Side-chain swaps in a minibinder against ribosomal protein bS6

The starting design was a 75-residue minibinder that laid one helix across the β-sheet of its target, the small ribosomal subunit protein bS6 from Chlamydiota, and paired one of its own strands with the target's backbone. All structures were predicted, and every statement about binding was inferred from them rather than measured.

Target sequence: MKKKTGQLYEGAYVFSVTLSEDARRKALEKVTSGITNYGGEVLKIHDQGRKKLAYTIRGAREGYYYFIYFTVAPEAIAELWREYHLNEDLLRFMTLKASAVKEVLEFATLPE

Starting binder sequence: RITVRVISVDPREIVLEAEFDDDDDEEAKDAALALVGAAMDVVEKNGFDDEHPLTMTLTRSGNVIRATVLRVEEQ

Predicted structure:
Amino acid sequence: MKKKTGQLYEGAYVFSVTLSEDARRKALEKVTSGITNYGGEVLKIHDQGRKKLAYTIRGAREGYYYFIYFTVAPEAIAELWREYHLNEDLLRFMTLKASAVKEVLEFATLPE
Amino acid sequence: RITVRVISVDPREIVLEAEFDDDDDEEAKDAALALVGAAMDVVEKNGFDDEHPLTMTLTRSGNVIRATVLRVEEQ
């Protein structure tokens, strides 16, 4: 076992609610194709569906939420960031370094 | 009912908390998701991820979930 082909990441993505089902599927494919175009591999996609999430500062942020576990060379993260930043269908994104493929939003064990 | 608040925004660390009314696992998941959504908004507003990956740790203590977001300096 001698490949160091990439690091594991978890990406959080929010798509516009104005997208039709077909347009949303194509937007998701664009995100995953971006990963594979940089030599990465999509390992798991968690589709959270349409959510209206509230927080205390402003009103809810509504969108279609996806969490994607993928591997890619660390050098590709900046390139993906730039592509995502230009993507009009993608309202928000955040790329997180991950140690393992998990269920979405697992809690860390508190220090003893 | 879920309340999310920003605890701090520092050059290398963003901290948020979500508090929820019922101590049950389903509401905790909803609170965590809301917390992630708020974190993404704060990250974007402040340019916190500027071409970099982040780390995020979610910890739960009773009816409160804390999200700690750090900038990763990649090599």
């Amino acid at each position: 076992m001698k490949k160091k082909t990439g690091q594991l990441y978890e990406g959080a993505y929010v798509f516009s609610v104005t997208l039709s089902e077909d347009a949303r599927r194509k937007a998701l494919e664009k995100v995953t194709s971006g990963i594979t175009n940089y030599g990465g591999e999509v390992l798991k996609i968690h589709d959270q569906g349409r959510k209206k999430l509230a927080y205390t500062i402003r009103g809810a942020r509504e969108g279609y939420y996806y969490f994607i576990y993928f591997t890619v060379a660390p050098e590709a993260i900046a390139e993906l960031w730039r592509e995502y930043h230009l993507n009009e269908d993608l309202l928000r994104f955040m790329t997180l370094k991950a140690s393992a493929v998990k269920e979405v939003l697992e809690f860390a064990t508190l220090p003893e | 009912r879920i309340t999310v608040r920003v605890i701090s925004v520092d050059p290398r660390e963003i901290v948020l908390e979500a508090e929820f009314d019922d101590d049950d696992d389903e509401e905790a998941k909803d609170a965590a998701l809301a917390l992630v959504g708020a974190a993404m908004d704060v990250v974007e507003k402040n340019g916190f991820d500027d071409e970099h990956p982040l780390t995020m740790t979610l910890t739960r203590s009773g009816n409160v979930i804390r999200a700690t977001v750090l900038r990763v300096e990649e090599q």

The binder's helix placed L33, V36 and M40 on a largely hydrophobic surface that included target F67 and M94. The following loop passed target W81, and the binder's third strand formed backbone hydrogen bonds with target T95, K97 and A108. Each variant carried several swaps in the binder, made on the running best and compared with it.

The first variant changed L to A at position 33 and D to E at position 49. The leucine had rested against target K51, Y65, F67 and L105, and the aspartate had hydrogen-bonded to target W81. The variant ranked worse. Glutamate kept that bond, but alanine only grazed the target, so lost hydrophobic packing was the likelier cause.

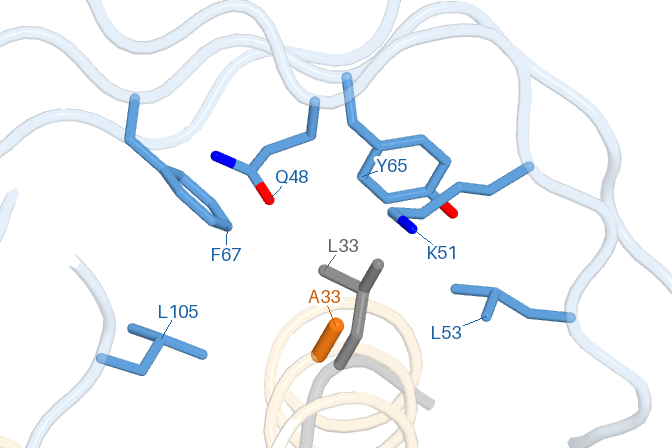
L to A at position 33 near target K51, Y65, F67 and L105, with the old side chain gray, the new one orange and target residues blue. Only one of the repeated predictions is pictured each time, with dashes for its possible hydrogen bonds; a bond that most other predictions lack is treated as absent in the text.

Next, E to G at position 51 was paired with T to A at position 59. The loop glutamate had touched target A78 and W81 and formed a salt bridge with R82, while the threonine lay against target L110. A predicted gain made this the running best. Alanine still met L110, and glycine gave up most of the glutamate's contacts. The contacts did not explain the gain, although glycine may have let the loop bend more comfortably.

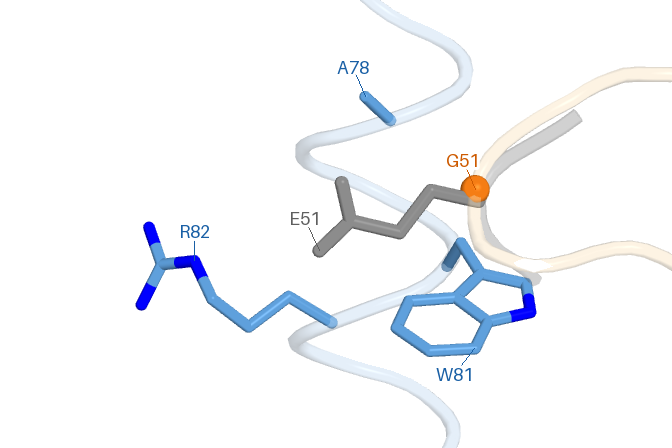
E to G at position 51, beside target A78, W81 and R82.

On that design, G to H at position 51 replaced a residue that only brushed the target, and M to V at position 56 replaced one resting on target L96. The result was a predicted loss. Histidine reached target A78, W81 and R82, and valine kept L96. The added contact may not have repaid the loss of glycine's flexibility, or the shorter valine may have fitted less well.

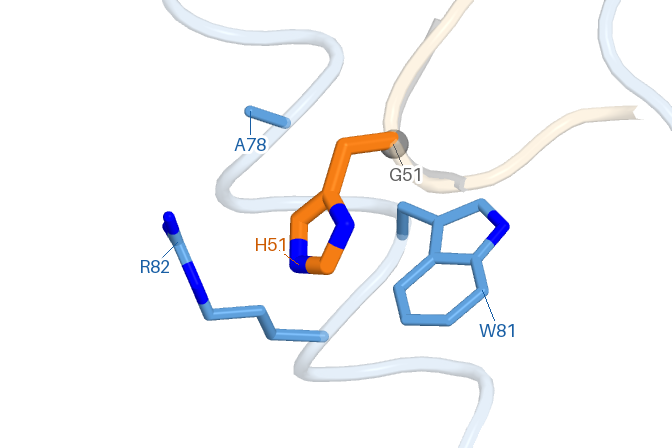
G to H at position 51, with target A78, W81 and R82.

Three swaps then fell in the third strand: L to Q at position 54, L to N at position 58 and A to G at position 59. The old side chains had met target M94, F107 and L110, respectively. This variant ranked far worse, and no reliable placement on the target emerged. Polar amides suit hydrophobic partners poorly and glycine tends to destabilize strands, so the pairing may have come apart.

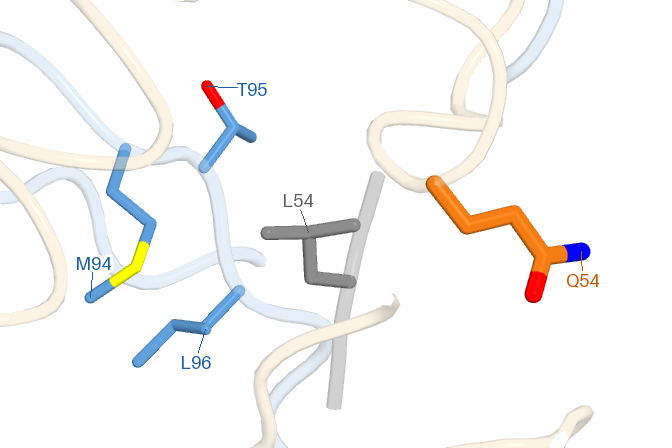
L to Q at position 54, overlaid on the earlier pose beside target M94, T95 and L96.

Another variant combined K to I at position 29, D to Q at position 50 and S to R at position 61. The originals had made glancing contact with target F107, W81, and L110 and E112, in that order. The ranking hardly moved. Arginine lay more fully against L110 and E112, while the other new residues stayed peripheral.

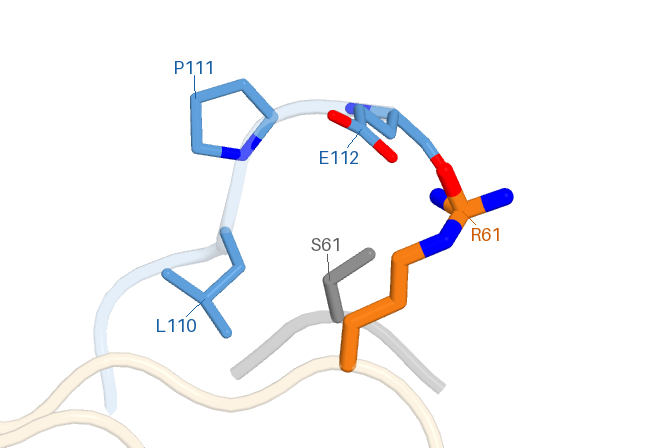
S to R at position 61, near target L110, P111 and E112.

E to R at position 13, a site without lasting target contact, came with A to M at position 34, where alanine had grazed target L53. There was no clear predicted change. Methionine extended from the helix to target K52 and A54, and binder E44 traded its salt bridge with target R92 for a hydrogen bond to H85, changes that may have offset each other.

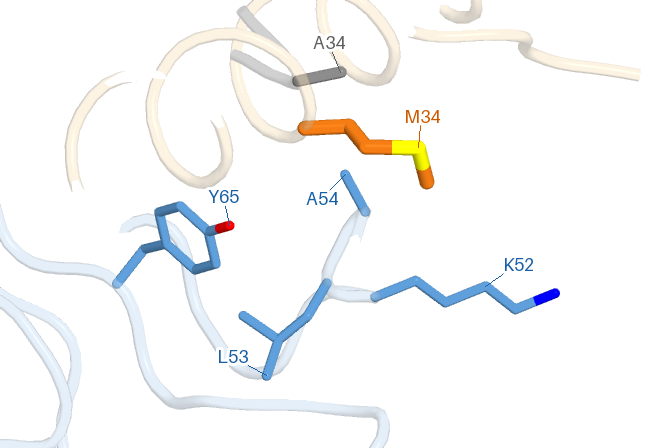
A to M at position 34, among target K52, L53, A54 and Y65.

The next swaps were D to N at position 49, D to M at position 50 and E to N at position 74. The first aspartate had bonded to target W81, the second had skimmed it, and the glutamate had no steady partner. Together they ranked worse. Methionine leaned on W81, but the hydrogen bond to it disappeared, as did binder E44's salt bridge, suggesting a less favorable loop arrangement.

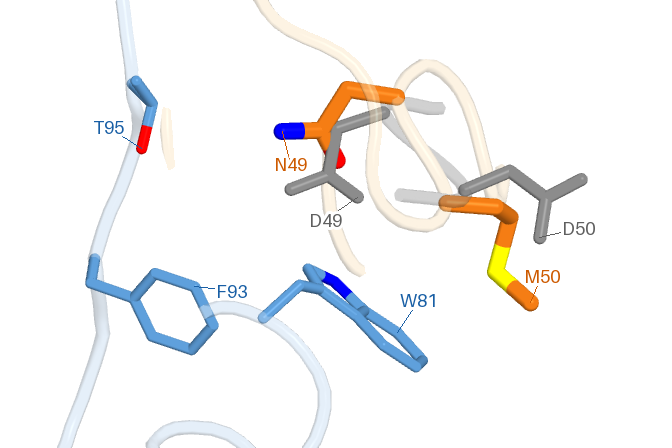
D to N at position 49 and D to M at position 50, with target W81, F93 and T95.

A to M at position 34 and S to R at position 61 were then combined, replacing light contacts with target L53 and with target L110 and E112. The pair ranked better and was carried forward. Methionine again covered target K52 and A54, while arginine formed a salt bridge with target E112 and a hydrogen bond to the P111 backbone. Both swaps had appeared in neutral variants, so small benefits at separate sites may have added up.

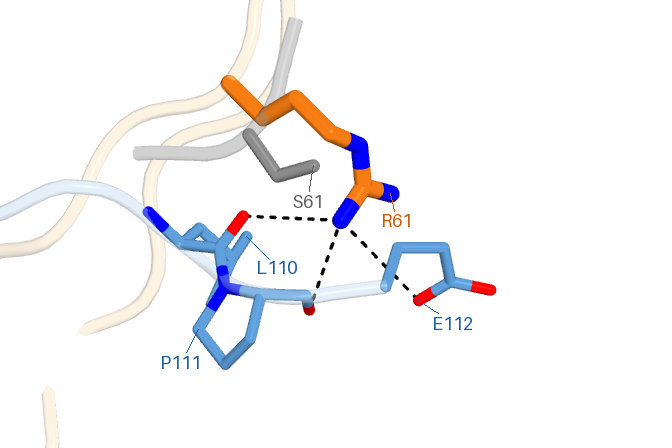
S to R at position 61, alongside target L110, P111 and E112.

V to S at position 43 and D to Q at position 50 altered residues that had lightly touched target M94 and W81, respectively. A predicted loss followed. Glutamine settled against W81, while binder D49 lost its side-chain hold there and kept only a backbone bond. Because the glutamine had been tolerated earlier, a polar serine in place of the helix's valine was the stronger suspect.

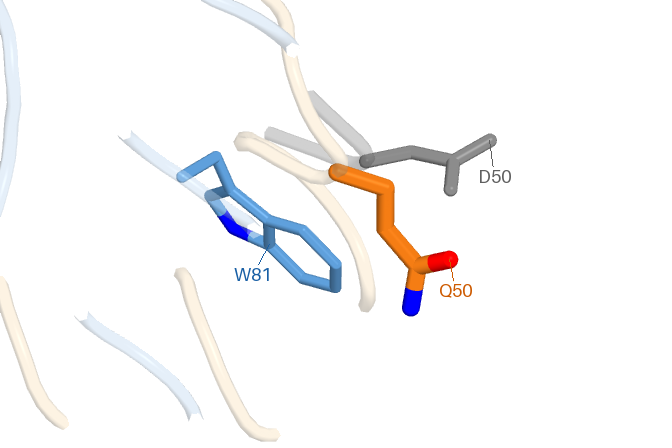
D to Q at position 50, next to target W81.

K to I at position 29, at the fringe of target L105, was tried with D to N at position 49, the partner of target W81. The variant ranked about level with the running best. Here asparagine kept a bond to W81 and added one to the backbone of target F93, while binder R61 lost its salt bridge. The asparagine was therefore unlikely to be harmful in itself.

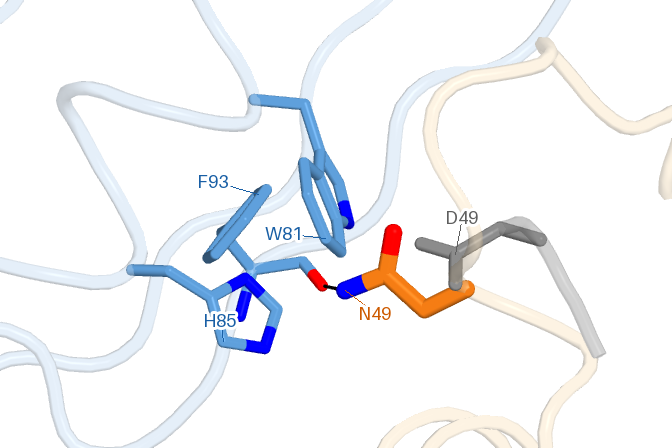
D to N at position 49, with target W81, H85 and F93.

A further variant changed K to D at position 29, L to V at position 33 and L to Y at position 58. The lysine had been peripheral, binder L33 had contacted target Q48, K51 and F67, and binder L58 had lain on target L105 and F107. It ranked worse. Tyrosine preserved the strand's contacts, but valine reached only target Y65, and binder D30 lost a salt bridge with target K51. Shortening residue 33 was again a plausible cause, though not an isolated one.

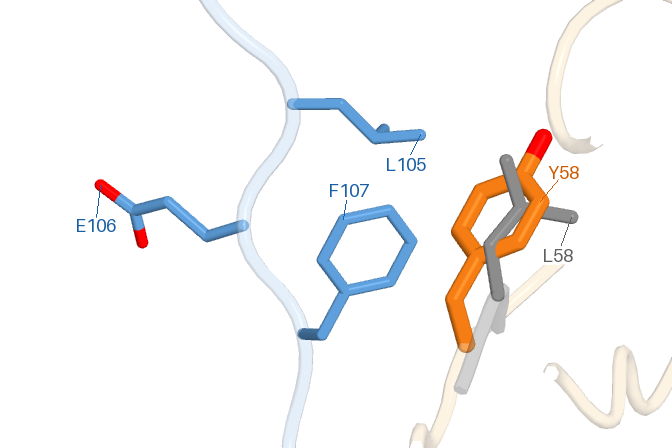
L to Y at position 58, beside target L105, E106 and F107.

L to M at position 33 and L to A at position 54 replaced one leucine lying on target Q48, K51 and F67 and another on target M94. The predicted loss was large. Methionine retained Q48 and F67, whereas alanine kept the strand's backbone bonds but no longer reached M94. This suggested that strand pairing needed hydrophobic support at position 54, although the methionine could have contributed.

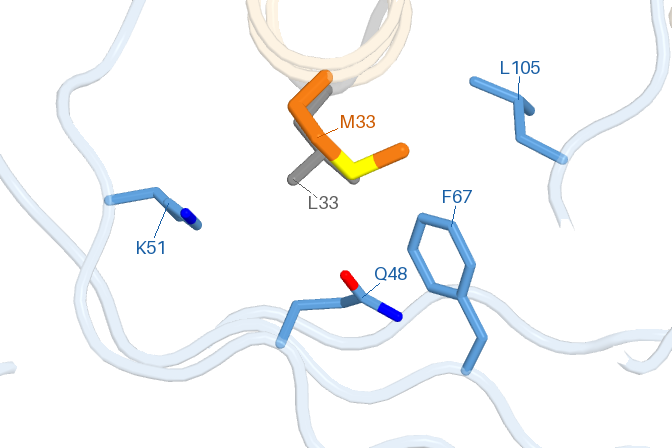
L to M at position 33, among target Q48, K51, F67 and L105.

V to A at position 42, which had no steady target contact, accompanied D to Q at position 50, at the edge of target W81. The ranking was essentially unchanged. Neither new residue engaged the target any further, consistent with minor interface roles.

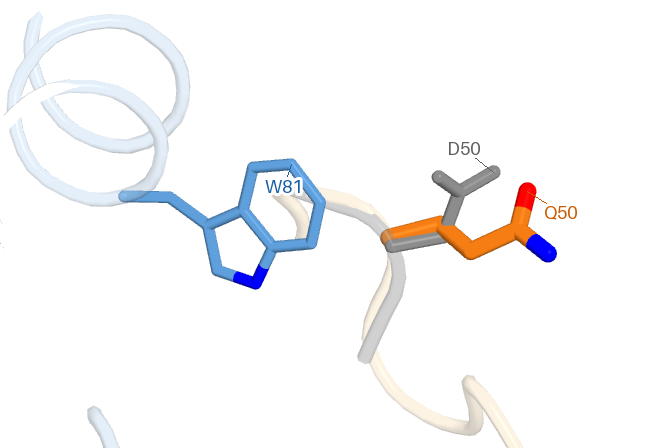
D to Q at position 50, shown with target W81.

The same V to A at position 42 was next joined to D to N at position 49, where aspartate had bonded to target W81. Neither gain nor loss was evident. Asparagine once more linked W81 and the backbone of target F93. New hydrogen bonds replace bonds to water, which may be why they brought little advantage.

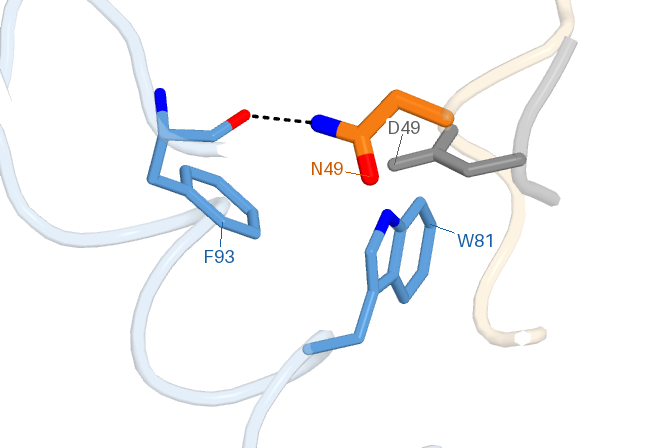
D to N at position 49, near target W81 and F93.

Then came D to P at position 50, G to Y at position 51 and R to F at position 66. The two loop residues had skimmed the target helix around W81, and the arginine had rested on target L110. The variant ranked far worse and could not be positioned with confidence. A rigid proline beside a bulky tyrosine may have distorted the loop, but the third swap could not be excluded.

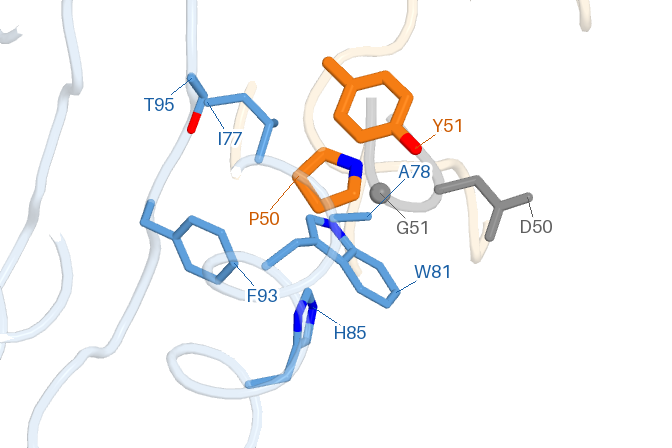
G to Y at position 51 and D to P at position 50, overlaid on the earlier pose near target I77, A78 and W81.

H to K at position 52 and T to I at position 55 changed residues in faint contact with target I77 and with target L96 and K97. The prediction stayed about the same. Both replacements remained marginal to the interface, which probably explained the tolerance.

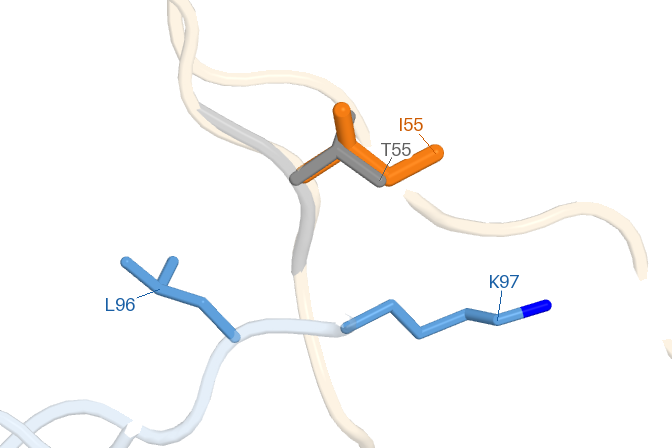
T to I at position 55, with target L96 and K97.

In the third strand, M to I at position 56, A to I at position 59 and R to N at position 60 were made together. Methionine had covered target M94 and L96, alanine had met target A108 and L110, and arginine had lain on target F107 while its backbone paired with A108 and L110. A large predicted loss resulted, with no dependable binding arrangement. Asparagine's short reach and weak preference for strands may have mattered, as may the branched shape of the isoleucines.

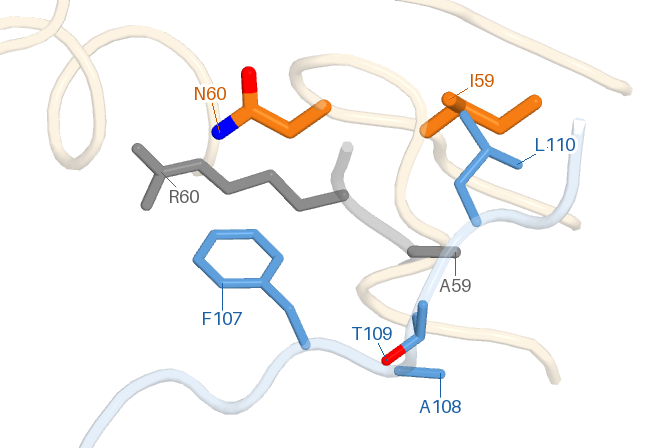
R to N at position 60 and A to I at position 59, overlaid on the earlier pose along target F107 to L110.

D to Y at position 49 and A to M at position 59 enlarged residues that had contacted target W81 and target A108 and L110. The two designs ranked about equally. Tyrosine spread over target W81, F93 and M94 and hydrogen-bonded to T95, while methionine kept alanine's partners. Both sites apparently had room for larger groups without needing them.

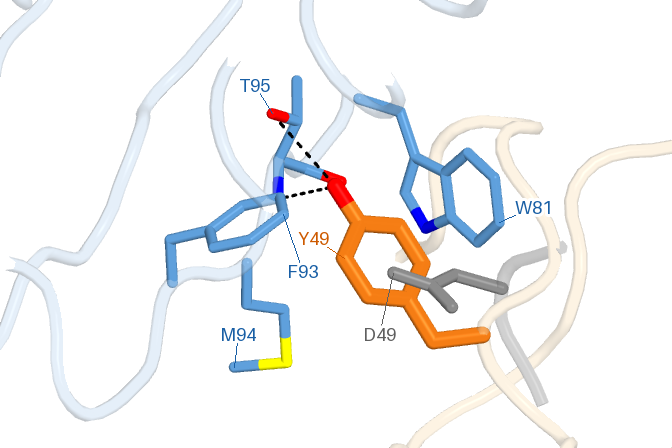
D to Y at position 49, among target W81, F93, M94 and T95.

V to I at position 36, G to S at position 37 and H to K at position 52 came together. Valine had sat on target F67, while glycine and histidine had only brushed target Y65 and I77. This variant ranked better and became the running best. Isoleucine and lysine kept the same partners, but serine nestled against target L53 and Y65, hydrogen-bonding to Y65 and the A54 backbone. Filling that gap, and removing a glycine from the helix, plausibly helped, though no variant tested serine alone.

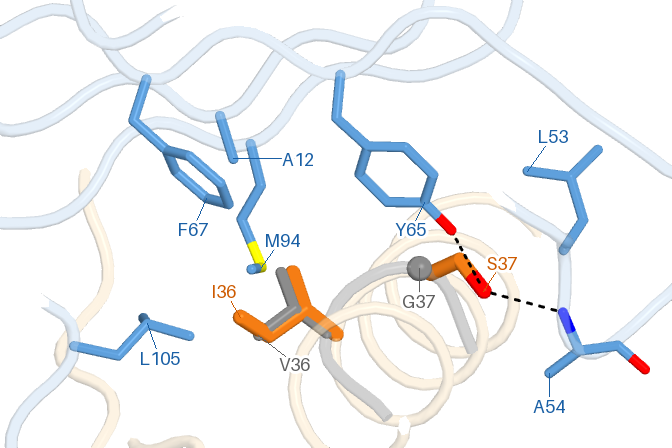
G to S at position 37 and V to I at position 36, with target L53, A54, Y65 and F67.

That design was the best overall, ranking far better than the start, with a confidently predicted interface. It carried the new binder residues M34, I36, S37, G51, K52, A59 and R61.

Final binder sequence: RITVRVISVDPREIVLEAEFDDDDDEEAKDAALMLISAAMDVVEKNGFDDGKPLTMTLARRGNVIRATVLRVEEQ

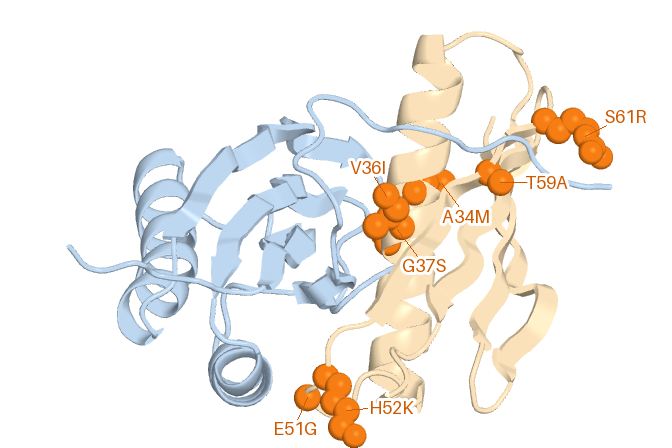
The final complex, with the target pale blue, the binder pale orange and side chains that differ from the start as orange spheres.

Against this target, the predictions favored a binder strand paired with the backbone at target T95, K97, A108 and L110 and supported by side-chain packing. Binder L54 and M56 supplied hydrophobic cover for target M94 and L96, while binder L58 and the long side chain of R60 lay on target F107. On the binder's helix, they favored leucine at position 33, a branched hydrophobic residue at 36, methionine at 34 and a small hydrogen-bonding side chain at 37. Binder M40 on the sheet and D41 opposite target R92 also carried the modelled interface, but were never varied. Glycine suited loop position 51 and arginine suited position 61, whereas positions 42, 49, 52 and 55 tolerated change.

Because swaps came in groups, the cautions remained inferences. The predictions weighed against shortening the leucines at positions 33 and 54, placing polar amides at 54, 58 or 60, and stiffening or crowding the loop at 50 and 51. Extra contacts near target W81 brought no predicted gain, and the favored designs kept the central hydrophobic packing and strand pairing while adding close-fitting contacts beside them.